# Designing a minibinder for a DUF6916 domain-containing protein

An arginine, long, flexible and positively charged, sits on a strand of the target, a DUF6916 domain-containing protein. The site around it also offers hydrophobic side chains and neighboring loops to a 93-residue minibinder.

Target sequence: MELLTLEHFAGSVNDTFAASLNEGEVPFVLVEARPLQDTRNAQRAPFSLLFRNGSAFLFPQQTYQMRHARLGEIGVFLVPVARERDGFLYQAVFN

Starting binder sequence: DDEIYPVAFFNAEGEEGKVRKYRLESKSGYEVEAEAQRKGDKVIVRVNGKEVATVPVGTSVMVEVKFEKDRAIVDVRDAKDQKLLKETTVPFN

Nothing here is measured: every structure is computed, and every effect on binding is a judgment drawn from a model's assessment of the interface. Each variant is made from, and compared with, the best design so far, called the template.

## E64→R

Problem: The binder's E64, on strand 6, lies against that arginine, the target's R83, and forms a salt bridge with it. Is predicted binding lower or higher after E64→R?

Solution: Lower. The variant cannot be placed on the target with confidence. Reversing the charge probably trades an attraction to R83 for a repulsion.

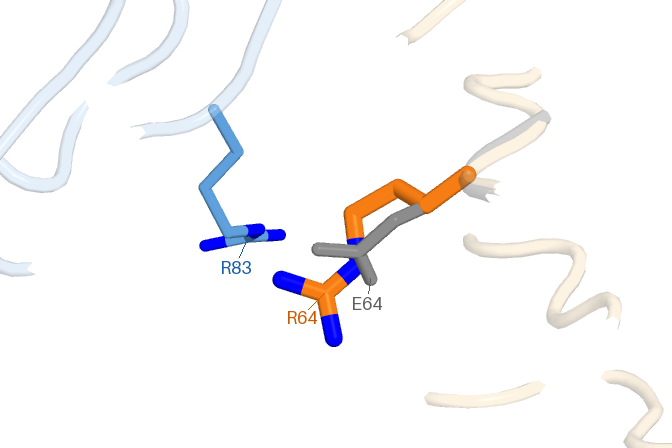
The binder's E64→R beside target R83, laid onto the template's pose, with the old side chain gray, the new one orange and target residues blue. Throughout, dashed lines are the polar contacts of just the one model drawn; the discussion ignores those that don't recur across predictions.

## V7→A

Problem: The binder's V7, on strand 1, touches the target's P80, V81 and A82 and makes a backbone hydrogen bond with V81. Claim: V7→A gives a better predicted binder than the template. Agree or disagree?

Solution: Disagree; it is about equal, and the template stays. Alanine keeps the hydrogen bond but loses the packing. New contacts, from binder I4 to target L89 and binder M62 to target P80, may compensate.

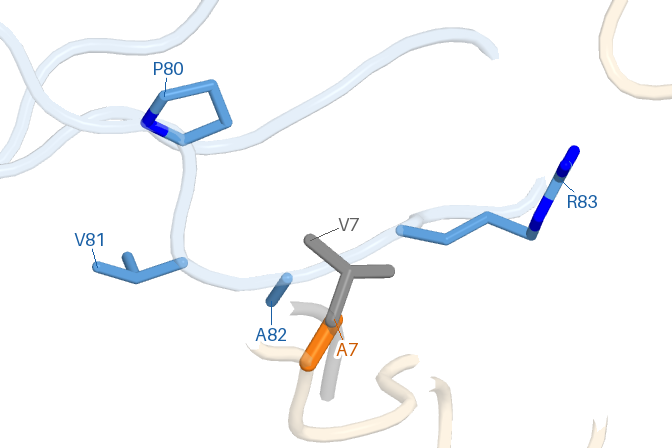
The binder's V7→A with target P80, V81, A82 and R83.

## Q82→G

Problem: The binder's Q82, in a loop, hydrogen bonds to the target's R83 and rests against its F88. Is Q82→G a predicted improvement or a regression?

Solution: A regression, with no reliable placement on the target. Glycine has no side chain to make either contact, and it may also loosen the loop.

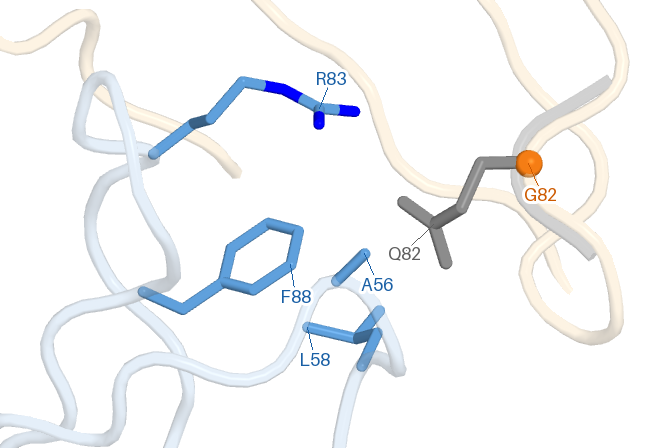
The binder's Q82→G, laid onto the template's pose, with target A56, L58, R83 and F88.

## V7→I

Problem: The binder's V7 lies along the target's P80, V81 and A82. Is binding expected to be lower or higher after V7→I?

Solution: Much higher, and this variant becomes the template. I7 keeps valine's contacts, including the backbone bond, and also reaches the target's F88, while binder F9 gains target P60. Isoleucine retains the branched shape that suits a strand, and its extra carbon probably fills hydrophobic space that valine and alanine both leave open.

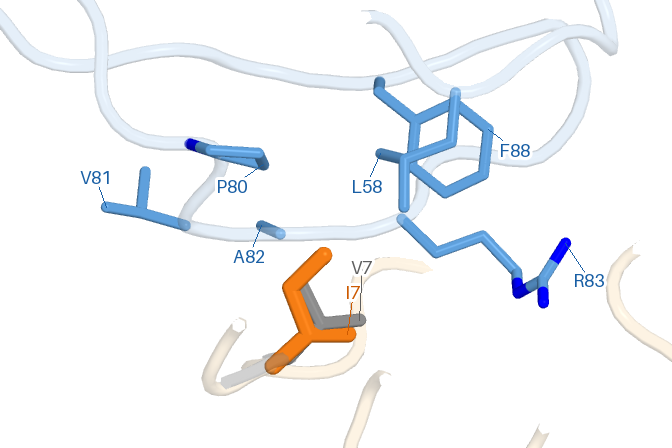
The binder's V7→I with target L58, P80, V81, A82, R83 and F88.

## Y22→F

Problem: The binder's Y22, on strand 2, only grazes the target's Q61. Claim: Y22→F improves predicted binding. Agree or disagree?

Solution: Disagree; it is predicted to bind far worse. F22 makes no consistent contact with the target. The missing hydroxyl may help with a polar interaction or the binder's own structure, but so faint a contact does not explain so large a loss.

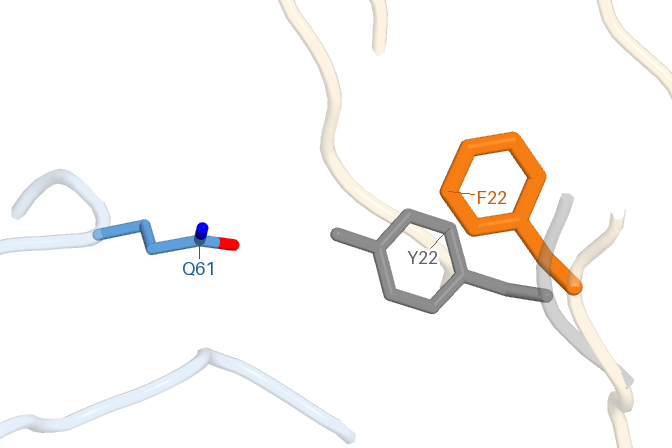
The binder's Y22→F near target Q61.

## F9→L

Problem: The binder's F9, on strand 1, nestles against the target's L58, P60, Q61 and P80. In computed binding, is F9→L an improvement or a regression?

Solution: A regression. L9 reaches only L58, and binder Q82 loses its hydrogen bonds to target R83 and the backbone of target A56. Leucine is hydrophobic too, but it seems too small to span the patch that the flat ring covers.

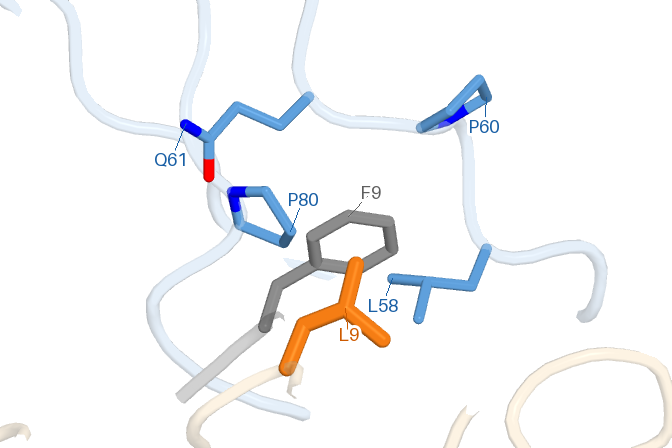
The binder's F9→L with target L58, P60, Q61 and P80.

## M62→W

Problem: The binder's M62, on strand 6, sits against the target's L58 and F88. Is modelled binding lower or higher after M62→W?

Solution: Much lower. W62 touches the same residues, but the contacts around target R83 change: binder Y5 now leans on it, binder R77 is no longer close, and binder Q82 loses its hydrogen bond to it. The bulky double ring may fit only by disturbing its neighbors.

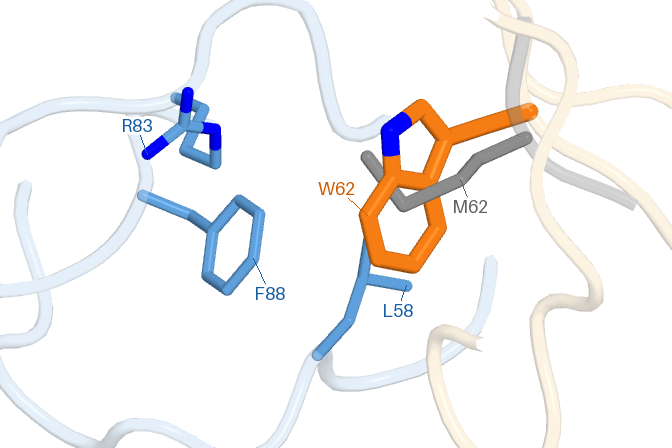
The binder's M62→W with target L58, R83 and F88.

## I7→V and R77→P

Problem: The binder's I7 touches the target's P80, V81, A82 and F88 and bonds to the V81 backbone. The binder's R77, on strand 7, holds a like charge near target R83. Claim: I7→V with R77→P makes a better predicted binder. Agree or disagree?

Solution: Disagree; the prediction is far worse, and the binding arrangement is uncertain. Valine undoes the earlier gain, while proline, lacking a backbone NH, may disrupt strand 7. Their shares of the loss cannot be separated.

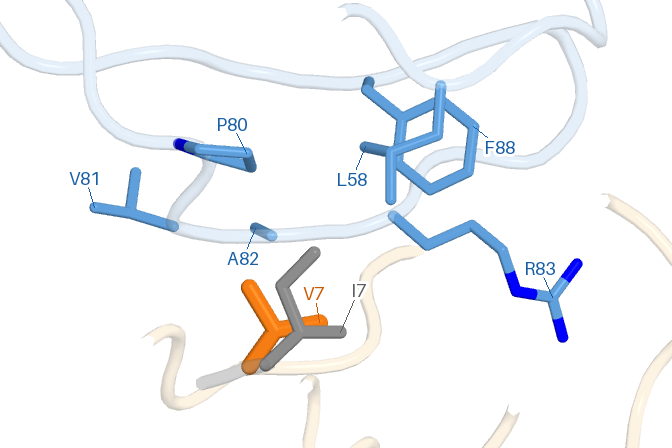
The binder's I7→V with target L58, P80, V81, A82, R83 and F88.

## E64→Y

Problem: The binder's E64 still touches the target's R83 and pairs with its charge. Is E64→Y a predicted improvement or a regression?

Solution: A large regression, with no dependable model of the complex. Tyrosine can stack against arginine, but it cannot form a salt bridge. Both replacements at this position remove the negative charge, which suggests that the charge matters.

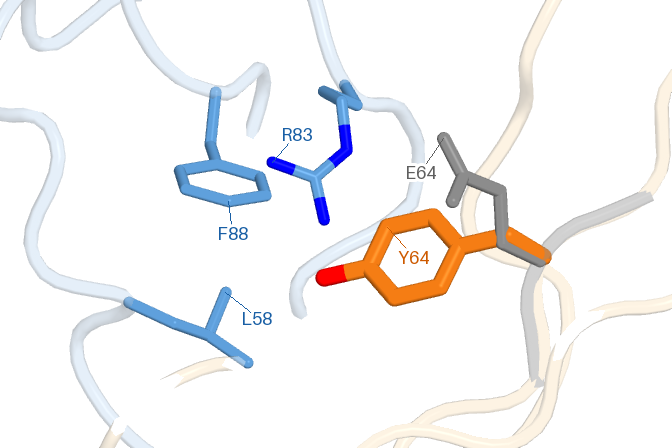
The binder's E64→Y, laid onto the template's pose, with target L58, R83 and F88.

## E3→G and M62→F

Problem: The binder's E3, in a loop, rests on the target's R85, and its M62 meets the target's L58 and F88. Is predicted binding lower or higher after E3→G with M62→F?

Solution: Higher, and both substitutions enter the template. G3 only brushes target R83, E84 and R85, while F62 keeps L58 but loses F88. A single ring may fit where tryptophan does not, or glycine may relax the loop. The contacts do not explain the gain, and neither substitution can take sole credit.

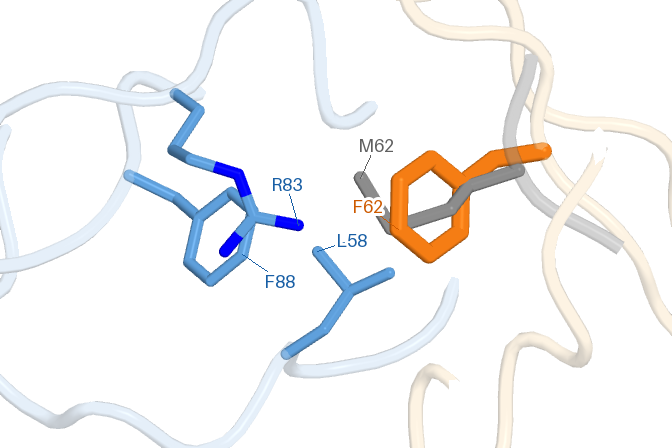
The binder's M62→F with target L58, R83 and F88.

## Q82→M

Problem: The binder's Q82 hydrogen bonds to the target's R83 and A56 backbone and touches its F88. Claim: Q82→M is expected to bind better than the template. Agree or disagree?

Solution: Disagree; it is expected to bind far worse, and its position on the target is unresolved. Methionine has similar reach but lacks the amide. Together with the glycine result, this points to the hydrogen bonds as glutamine's likely contribution.

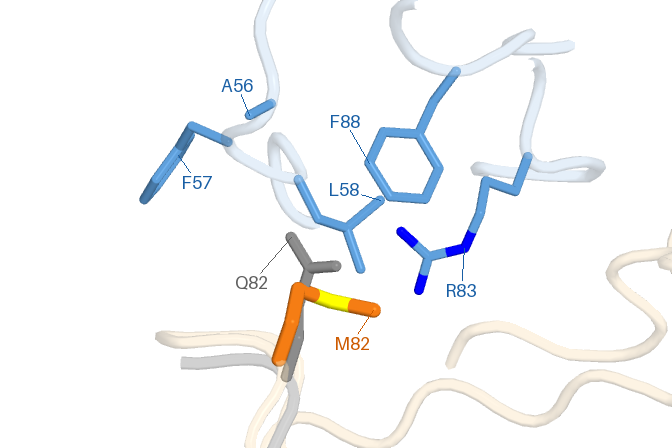
The binder's Q82→M, laid onto the template's pose, with target A56, F57, L58, R83 and F88.

## Y5→N

Problem: The binder's Y5, on strand 1, makes a backbone hydrogen bond with the target's R83. In modelled binding, is Y5→N an improvement or a regression?

Solution: An improvement, and N5 joins the template. The backbone bond persists and no new contact appears, so the cause is unclear. A smaller polar side chain may simply sit more comfortably beside R83.

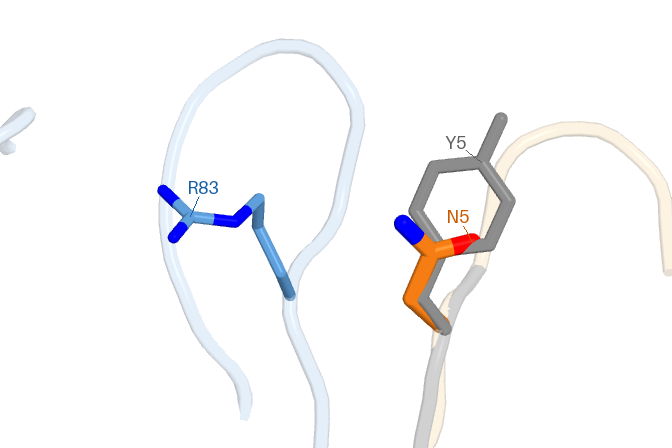
The binder's Y5→N beside target R83.

## R77→G

Problem: The binder's R77 keeps its positive charge close to the target's R83. Is computed binding lower or higher after R77→G?

Solution: Much lower, even though a like charge is removed. G77 has no lasting target contact, and binder Q82 exchanges its hydrogen bonds to target A56 and R83 for packing against target F57 and L58. Glycine, like proline, is a poor strand former, so R77 may help support the structure that positions Q82.

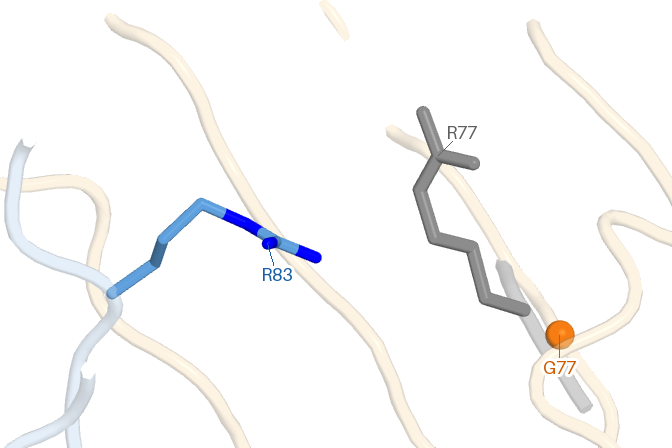
The binder's R77→G near target R83.

## G3→D

Problem: The binder's G3 skims the target's R83, E84 and R85. Claim: G3→D gives a better predicted binder. Agree or disagree?

Solution: Disagree; it is about equal, so G3 stays. Aspartate touches the same residues just as lightly and forms no salt bridge with either arginine. This loop position seems too loosely engaged for the charge to help.

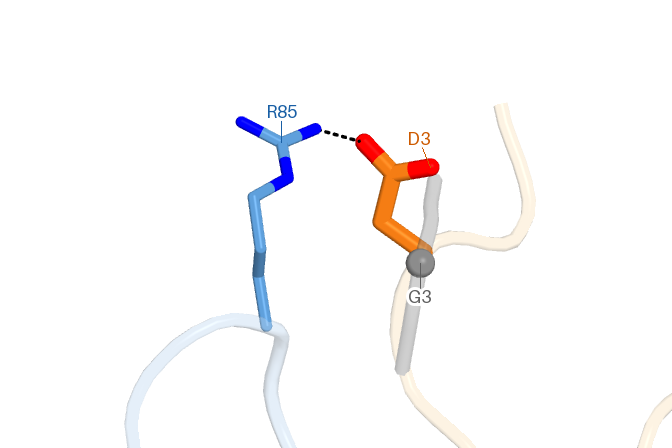
The binder's G3→D near target R85.

## Y30→N

Problem: The binder's Y30, on strand 3, has no regular contact with the target. Is Y30→N a predicted improvement or a regression?

Solution: Neither; it performs on par, and the template is unchanged. N30 also stays clear of the target, and the ring appears dispensable for the modelled interface.

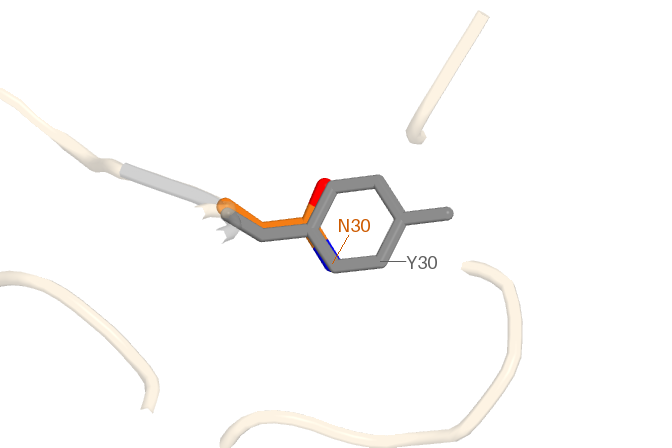
The binder's Y30→N, with no target residue close enough to be drawn.

## A34→V

Problem: The binder's A34, on strand 3, makes no consistent target contact. Is binding expected to be lower or higher after A34→V?

Solution: Neither; essentially the same, so A34 stays. Valine generally suits strands, but V34 adds nothing at the interface, and the fold presumably accepts either residue.

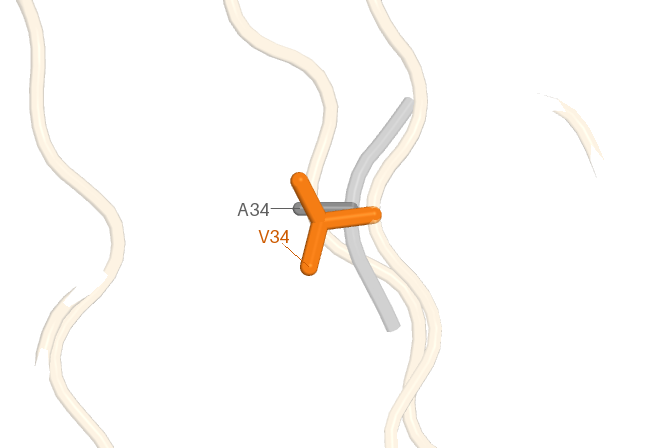
The binder's A34→V, with no target residue close enough to be drawn.

## I7→F and Q82→V

Problem: The binder's I7 now lies against the target's V81, A82, R83 and F88 and bonds to the V81 backbone. The binder's Q82 hydrogen bonds to target A56 and R83. Claim: I7→F with Q82→V improves predicted binding. Agree or disagree?

Solution: Disagree; the prediction is far worse, with no trustworthy placement. Phenylalanine may crowd the strand pairing, but losing the glutamine amide could be enough by itself, so F7 cannot be judged separately.

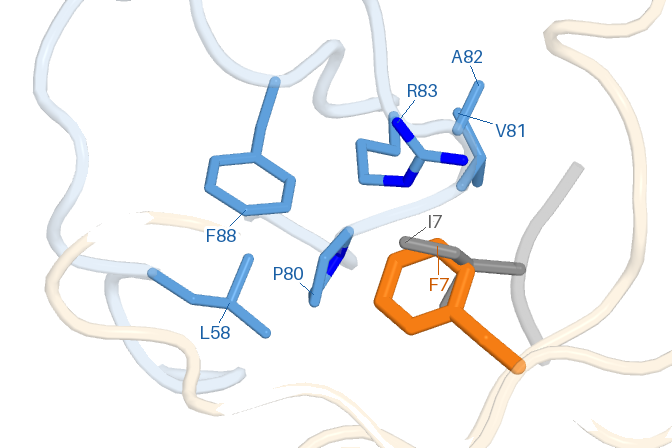
The binder's I7→F with target L58, P80, V81, A82, R83 and F88.

## D75→N

Problem: The binder's D75, on strand 7, has no persistent contact with the target. In computed binding, is D75→N an improvement or a regression?

Solution: A large regression. N75 likewise stays off the target, while binder F62 gains contact with target R83 and F88, and binder R77 with R83. These contacts do not explain the loss. The aspartate may help balance or orient nearby positive charges, such as that of R77.

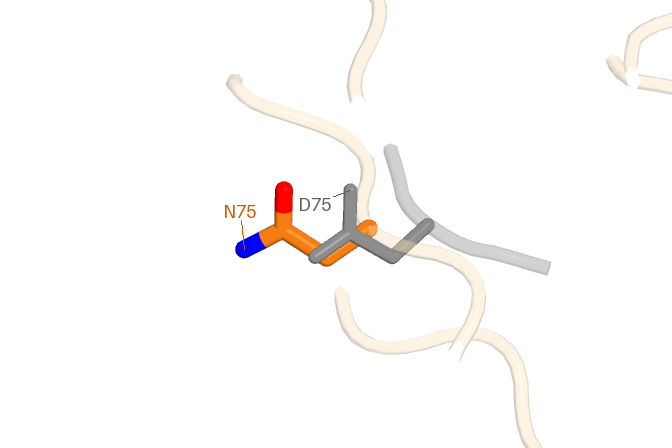
The binder's D75→N, with no target residue close enough to be drawn.

## The final design

The best design overall carries E3→G, Y5→N, V7→I and M62→F. It is predicted to bind far better than the starting binder, and its interface is modelled with confidence.

Final binder sequence: DDGINPIAFFNAEGEEGKVRKYRLESKSGYEVEAEAQRKGDKVIVRVNGKEVATVPVGTSVFVEVKFEKDRAIVDVRDAKDQKLLKETTVPFN

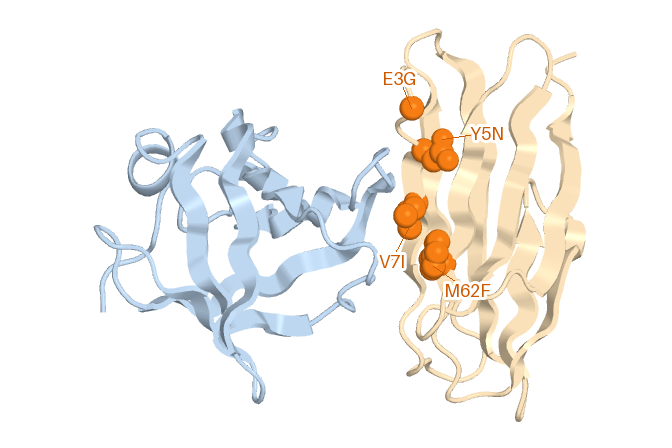
The whole final complex, with the target pale blue, the binder pale orange and the side chains that differ from the start as orange spheres.

## What this target wants from a binder

The predictions favor a binder whose first strand pairs with the target's, through backbone hydrogen bonds from binder positions 5 and 7 to target R83 and V81. Asparagine is preferred to tyrosine at position 5, and isoleucine, which reaches target F88, to valine or alanine at 7. Position 9 does best with a phenylalanine spanning target L58, P60, Q61 and P80. Phenylalanine at 62 also meets L58, though its gain comes only in company with E3→G.

Around the target's R83, the predictions favor polar partners: the binder's E64 for a salt bridge and its Q82 for hydrogen bonds to R83 and the target's A56 backbone. They also favor keeping the binder's Y22, D75 and R77, whose roles may be indirect. Binder positions 3, 30 and 34 appear more tolerant.

The changes to avoid, by these predictions, are removing the charge at binder position 64 or the amide at 82, shrinking the ring at 9 to leucine, enlarging 62 to tryptophan, and placing glycine, or probably proline, at 77.